Biochemist: The target is a bacterial L-2-amino-thiazoline-4-carboxylic acid hydrolase, with this sequence: MTYKKFYQGKLPPHLLEQIDAEHKAKMSLLVQKTEHGNWTKEQRKRQKSSILPNIALYQTFLENGIPPEKAKALVRAYSFYKAEKFHGILETLFYLPGFFRLFRFFMRMGMKGREIWISKLRTDNTAEYSMDVLKCLWADTCAAFGCPEICEIFCLCDFIVFGNIKQMRFKRSQTLGMGGGKCDFCFRSKKSKHP

The starting design is an 82-residue minibinder: MLSPEDEEIIEELFEYLEEYRRIAAGDPELLARLAENDENADTGLEVMLARIAAKLARRYEDAPDEEFDAFAEEFFRRRRRR

The two are predicted to dock like this:
Amino acid sequence: MTYKKFYQGKLPPHLLEQIDAEHKAKMSLLVQKTEHGNWTKEQRKRQKSSILPNIALYQTFLENGIPPEKAKALVRAYSFYKAEKFHGILETLFYLPGFFRLFRFFMRMGMKGREIWISKLRTDNTAEYSMDVLKCLWADTCAAFGCPEICEIFCLCDFIVFGNIKQMRFKRSQTLGMGGGKCDFCFRSKKSKHP
Amino acid sequence: MLSPEDEEIIEELFEYLEEYRRIAAGDPELLARLAENDENADTGLEVMLARIAAKLARRYEDAPDEEFDAFAEEFFRRRRRR
Repeated sequence: MTYKKFYQGKLPPHLLEQIDAEHKAKMSLLVQKTEHGNWTKEQRKRQKSSILPNIALYQTFLENGIPPEKAKALVRAYSFYKAEKFHGILETLFYLPGFFRLFRFFMRMGMKGREIWISKLRTDNTAEYSMDVLKCLWADTCAAFGCPEICEIFCLCDFIVFGNIKQMRFKRSQTLGMGGGKCDFCFRSKKSKHP
Repeated sequence: MLSPEDEEIIEELFEYLEEYRRIAAGDPELLARLAENDENADTGLEVMLARIAAKLARRYEDAPDEEFDAFAEEFFRRRRRR
């Protein structure tokens, strides 16, 4: 569901049409700004596809006179909606036999490289997968575009995605986007019995 | 030497990564389709991953962890060479 469809009935129709048009123009400007920064080609691709649309939405809300707290809440609502859809799929996959082993494999596959994340593996075994994220493109991009305050929305999406899964416990005490020195991800299998 | 089934799963993993890279590359036609069919486009990549996950789960359901670890290391070895 696009953000335009998501906000139908939540914003006046005239305002939503104006925001949609201005978002498209804002996206063009933000993409151009990444071309003049110190971003790699891979970083710019991820920014364009996954980060800048939310920054553009936030900035467009602000430019239409929406107060910062309400603008942030609107972006959060859409982001959480999308996170709930992903959570549903992940929760279903955990009913597959031995899925925690596969989850660890997919996490390693997704965290490979140093352009989007810089991470350090702590633990990877049958009971636990844990890592520290030391640099995150979402945090860096939000800061570079003058809106570090919205990065926490993406960090909070992780609790929606990974939380409330019968077969797995997710813990994280800090994030870069919320002012921490790292993102300390910890995933523990609940199939491990505790005496 | 991996089994024919393992070889098929590895190729599906690389197909998933390539589709992900096309999306990340910002293909305008693909992004326009994703924006208009957000549910279907997201479900498409997620369905690919779910199908691969199901194949792996069945293939390794009763296998020792070391056997799956060998599969995983071979996949990452090939990925590094691509």

How does it sit?

Structural biologist: Its first, third and fourth helices meet a largely hydrophobic surface that includes the target's Leu102, Phe105, Phe106 and Met109. Around this lie the target's Lys45, Arg46, Arg101 and Arg108, and a binder loop reaches the start of the target chain. Every structure and effect on binding here comes from computation, not experiment.

Biochemist: The binder's Asn40, in a loop, has no steady contact with the target. Suppose we introduce Asn40Asp. What happens to binding?

Structural biologist: It is predicted to improve, so this variant becomes the running best. Asp40 hydrogen-bonds to the backbone of the target's Met1. The binder's Asp38 gives up that role and engages the target's Thr2 and Lys5 instead. The extra carboxylate may help seat the loop against this end of the chain.

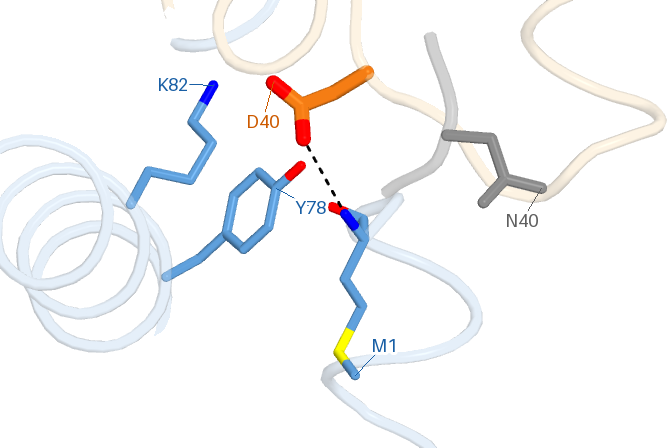
Asn40Asp near the target's Met1, Tyr78 and Lys82, with the old binder laid onto the new pose, the old side chain gray, the new one orange and target residues blue. Only one of the repeated predictions is pictured each time, with dashes for its possible hydrogen bonds; the text goes by what most predictions agree on, which may be fewer bonds.

Biochemist: Tyr16, in the binder's first helix, rests against the target's Met109. True or false: Tyr16Arg makes a weaker binder.

Structural biologist: True, far weaker by prediction, so Tyr16 stays. The variant has no reliable placement on the target. A charged side chain is probably a poor substitute for a ring beside methionine.

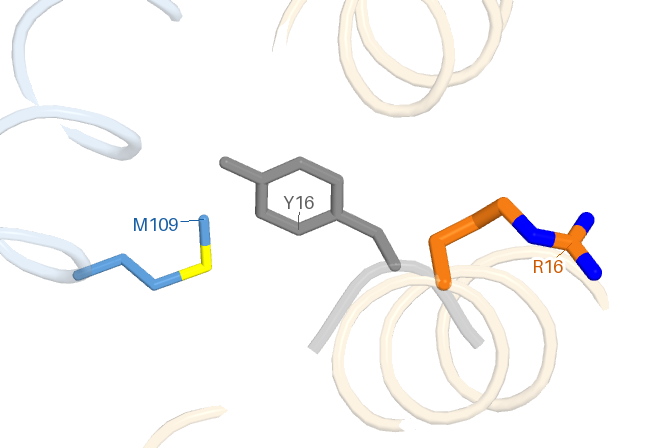
Tyr16Arg with the target's Met109.

Biochemist: The binder's loop residue Asp38 hydrogen-bonds to the target's Thr2, including its backbone, and leans on Lys5. Does binding go down with Asp38Leu?

Structural biologist: Yes, predicted binding drops sharply, and the swap is discarded. The modelled pose becomes uncertain. Leucine is similar in size, but its side chain cannot hydrogen-bond, which this polar spot seems to require.

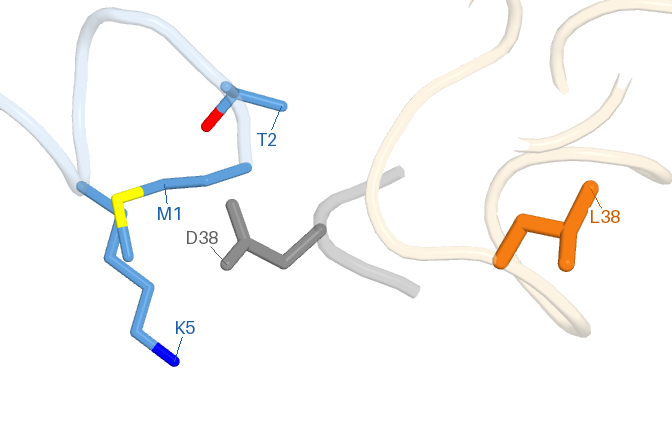
Asp38Leu laid onto the earlier design's pose, with the target's Met1, Thr2 and Lys5.

Biochemist: Is Asp38Ser, replacing that same partner of Thr2 and Lys5, a downgrade from the running best?

Structural biologist: Yes, a predicted downgrade, though milder than leucine, so Asp38 remains. Ser38 keeps only a backbone hydrogen bond to Thr2. The binder also loses Asp40's bond to Met1 and Asp42's salt bridge to the target's Lys82. Polarity alone seems insufficient without aspartate's charge and reach.

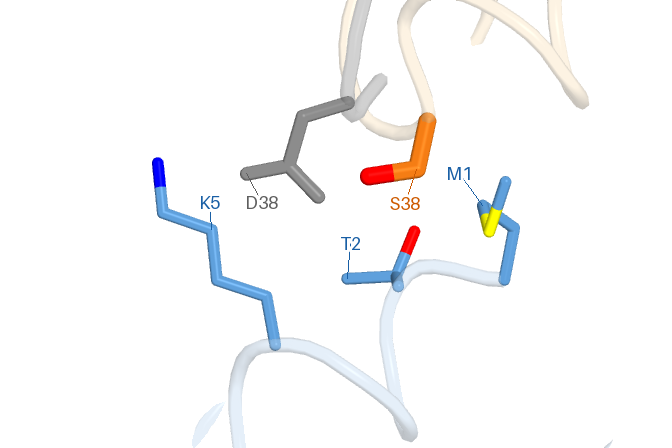
Asp38Ser with the target's Met1, Thr2 and Lys5.

Biochemist: Tyr60, in the binder's third helix, makes a backbone hydrogen bond to the target's Arg101. Does Tyr60Pro give better affinity than the running best?

Structural biologist: No, much poorer predicted affinity, and we leave it behind. No dependable pose emerges. Proline lacks an amide hydrogen and restricts the backbone, so it plausibly distorts the helix where it meets Arg101.

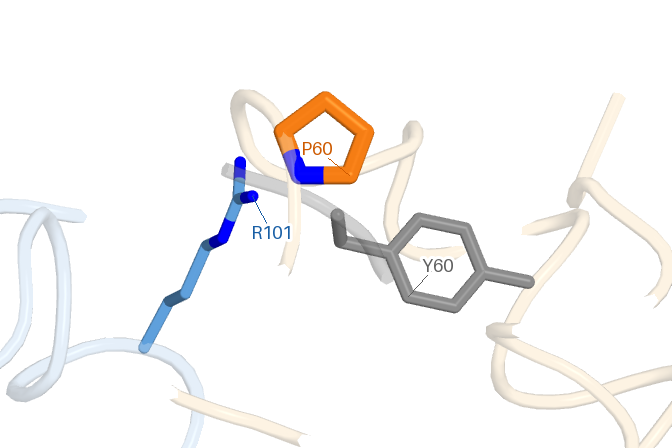
Tyr60Pro laid onto the earlier design's pose, with the target's Arg101.

Biochemist: Consider Glu46Phe, also in the third helix, where the glutamate lies against the target's Phe86. Does it raise, lower or preserve binding?

Structural biologist: It raises predicted binding and joins the running best. Phe46 touches both Phe86 and Ile89 of the target. An aromatic ring likely suits this greasy patch better than a carboxylate, which is costly to take out of water.

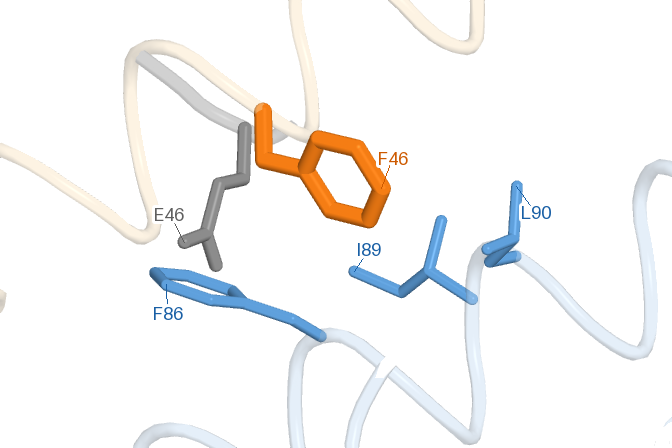
Glu46Phe with the target's Phe86, Ile89 and Leu90.

Biochemist: In the binder's fourth helix, Ala72 touches the target's Phe105, while Arg79 hydrogen-bonds to the Met109 backbone and rests on Lys112. What would Ala72Phe/Arg79Glu do?

Structural biologist: Binding would probably weaken, so neither swap is kept. Phe72 still touches Phe105, but Glu79 finds no lasting partner. The binder's Leu13 and Phe75 lose Phe105, and its Tyr16 loses Met109. Crowding by the new ring or loss of the arginine could be responsible; the pair cannot tell us which.

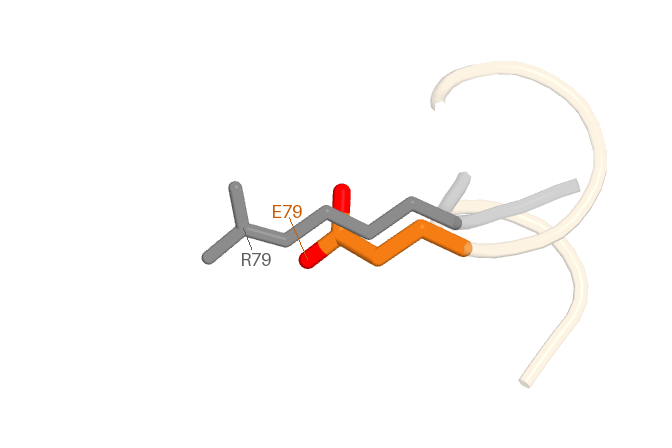
The Arg79Glu swap, with the old binder laid onto the new pose and no target residue close enough to draw.

Biochemist: Tyr20, in the binder's first helix, lies along the target's Arg46 and hydrogen-bonds to it. True or false: Tyr20Glu weakens binding.

Structural biologist: False, it is predicted to strengthen binding, and we carry it forward. Glu20 forms a salt bridge with Arg46. Pairing opposite charges apparently outweighs losing the ring's packing.

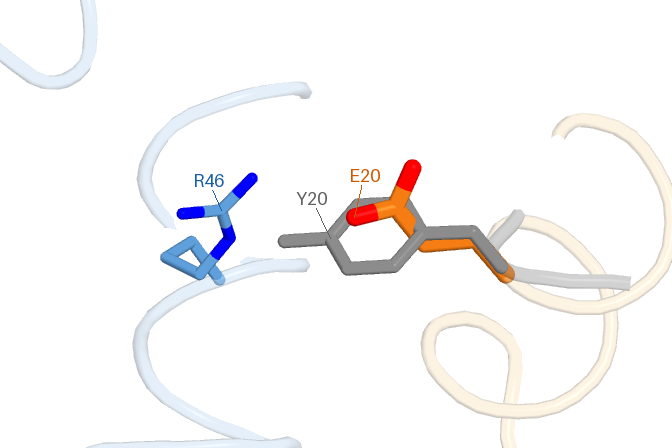
Tyr20Glu with the target's Arg46.

Biochemist: Back at the binder's Tyr60, with its backbone bond to Arg101, does binding fall after Tyr60Phe?

Structural biologist: No, it stays about level in the prediction, and the running best keeps tyrosine. Phe60 makes the same backbone bond. The hydroxyl therefore seems dispensable, consistent with proline's trouble lying in the backbone.

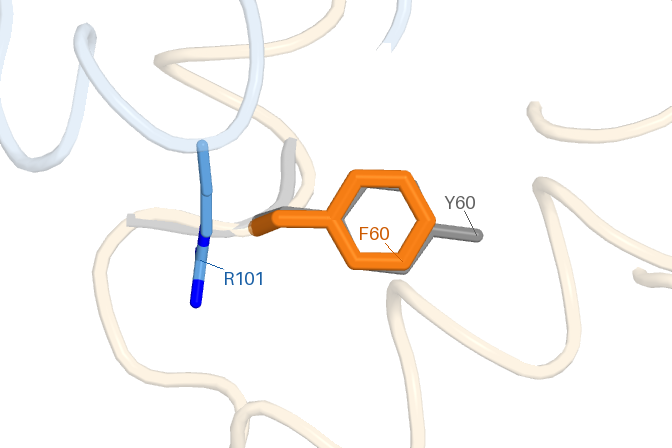
Tyr60Phe with the target's Arg101.

Biochemist: Ala50, in the binder's third helix, touches the target's Leu93. Should we count Ala50Met as a downgrade?

Structural biologist: Yes, a computed downgrade, so alanine stays. Met50 reaches the target's Ile89 as well as Leu93, but the binder's Ala53 loses Leu93. The longer side chain may disturb a close fit, although the contacts alone do not settle it.

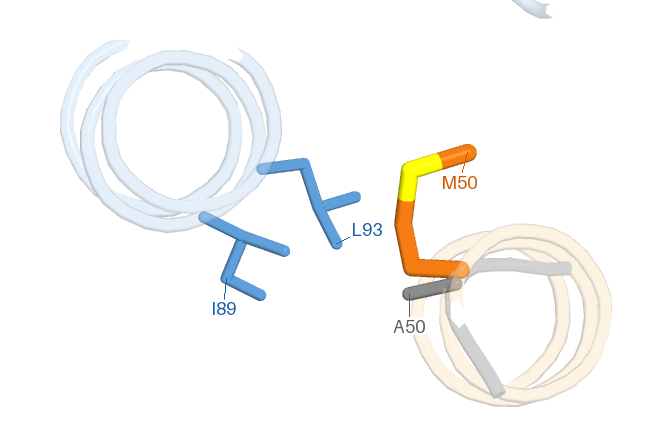
Ala50Met with the target's Ile89 and Leu93.

Biochemist: Phe76, in the binder's fourth helix, nestles against the target's Phe105, Arg108 and Met109. Does Phe76Val improve affinity?

Structural biologist: No, predicted affinity is far poorer, and Phe76 is retained. Val76 has no persistent target contact, and the salt bridge from the binder's Glu73 to Arg108 disappears. Valine is probably too short to span these residues, and it is also less comfortable in a helix.

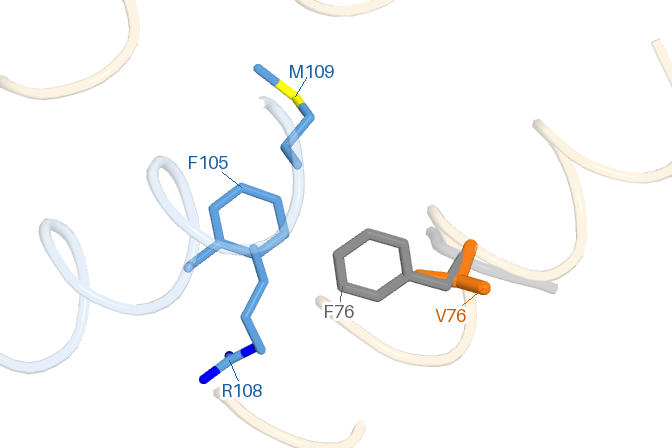
Phe76Val with the target's Phe105, Arg108 and Met109.

Biochemist: Consider Arg21Asp/Tyr60Phe. The binder's Arg21, in the first helix, has no steady target partner, and Tyr60 has its backbone bond to Arg101. Does the pair raise, lower or preserve binding?

Structural biologist: It raises modelled binding, and both swaps enter the running best. Asp21 forms a salt bridge with the target's Lys45, despite lying near the target's like-charged Glu42. Phe60 keeps the backbone bond, and the binder's Phe46 now reaches the target's Leu90. Since Tyr60Phe alone changes little, the charge reversal is the likelier source of the gain.

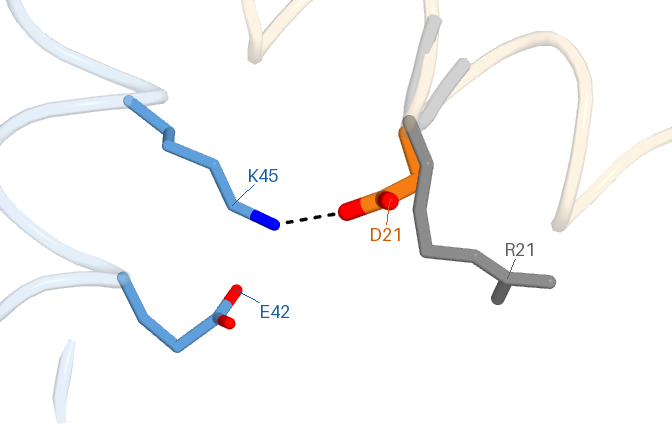
The Arg21Asp swap with the target's Glu42 and Lys45.

Biochemist: Ala25, in the binder's first helix, makes a backbone hydrogen bond to the target's Lys48. Suppose we make Ala25Glu?

Structural biologist: Probably little change in binding, so it is not adopted. Glu25 keeps that bond and adds a salt bridge to Lys45, while Phe46 loses Leu90. With Asp21 already pairing with Lys45, a second acid may have little to offer.

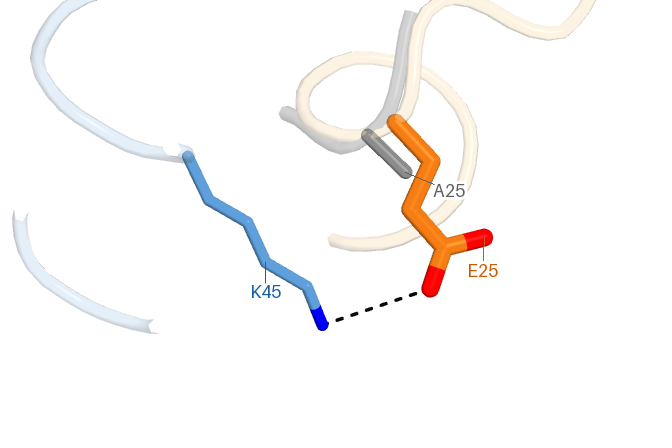
Ala25Glu with the target's Lys45.

Biochemist: The binder's Arg79 still bonds to the Met109 backbone and leans on Lys112. True or false: Arg79Lys makes a weaker binder.

Structural biologist: False; predicted binding hardly shifts, and arginine stays. Lys79 only grazes Met109, while the binder's Glu20 gains a salt bridge to the target's Lys112. Either that compensates, or the arginine's hydrogen bond contributes little.

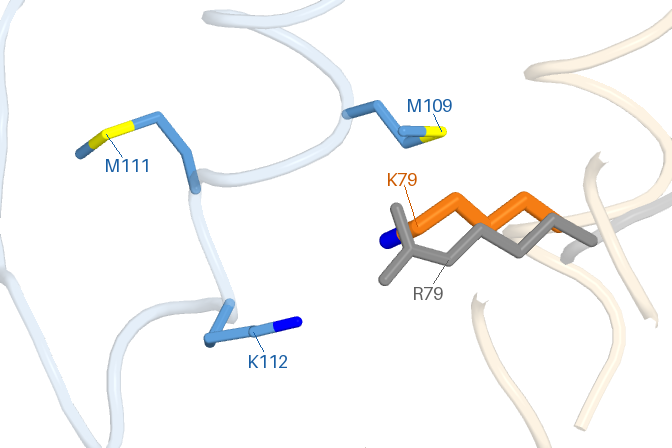
Arg79Lys with the target's Met109, Met111 and Lys112.

Biochemist: Returning to the binder's Phe76, against Phe105, Arg108 and Met109, does binding go down with Phe76Leu?

Structural biologist: Yes, it is predicted to fall, though less than with valine, and the swap is not kept. Leu76 merely brushes the target's Lys112 and no longer packs against the ring's three partners. Both substitutions suggest that this site needs a broad side chain as well as a hydrophobic one.

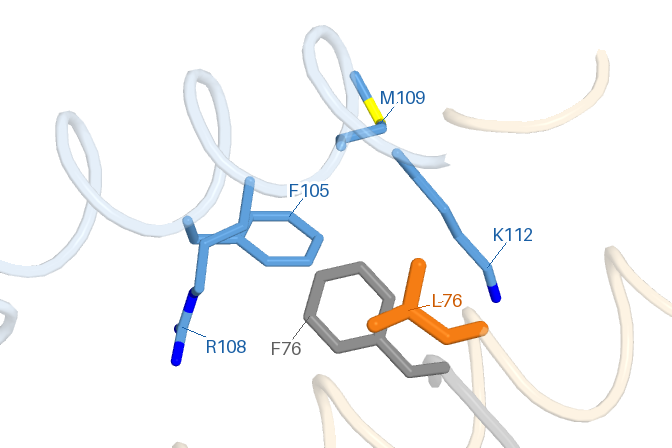
Phe76Leu with the target's Phe105, Arg108, Met109 and Lys112.

Biochemist: Which design is best overall?

Structural biologist: The one carrying Tyr20Glu/Arg21Asp/Asn40Asp/Glu46Phe/Tyr60Phe. It is predicted to bind far better than the start, with a confidently modelled interface. Its sequence is: MLSPEDEEIIEELFEYLEEEDRIAAGDPELLARLAENDEDADTGLFVMLARIAAKLARRFEDAPDEEFDAFAEEFFRRRRRR

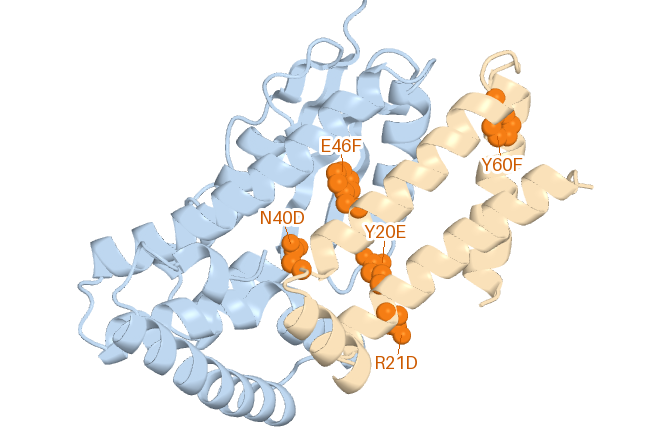
The whole final complex, with the target pale blue, the binder pale orange and the side chains that differ from the start as orange spheres.

Biochemist: What does this target want from a binder?

Structural biologist: The predictions favor a hydrophobic center with well-placed acids around it. The binder's Tyr16 and Phe76 supply rings to the target's Met109 region, and its Phe46 covers the target's Phe86, Ile89 and Leu90. The binder's Leu13, Leu49, Leu56, Phe68 and Phe75 also line the center, though no variant tests them.

At the edges, they favor Glu20 and Asp21 opposite the target's Arg46 and Lys45, and Asp38 and Asp40 against the start of the target chain. Binder position 60 accepts either tyrosine or phenylalanine, and position 79 either arginine or lysine.

They argue against arginine at binder position 16, leucine or serine at 38, methionine's bulk at 50, proline at 60, a smaller side chain at 76, and the Ala72Phe/Arg79Glu pair. A second acid beside the target's already paired Lys45 brings no expected gain.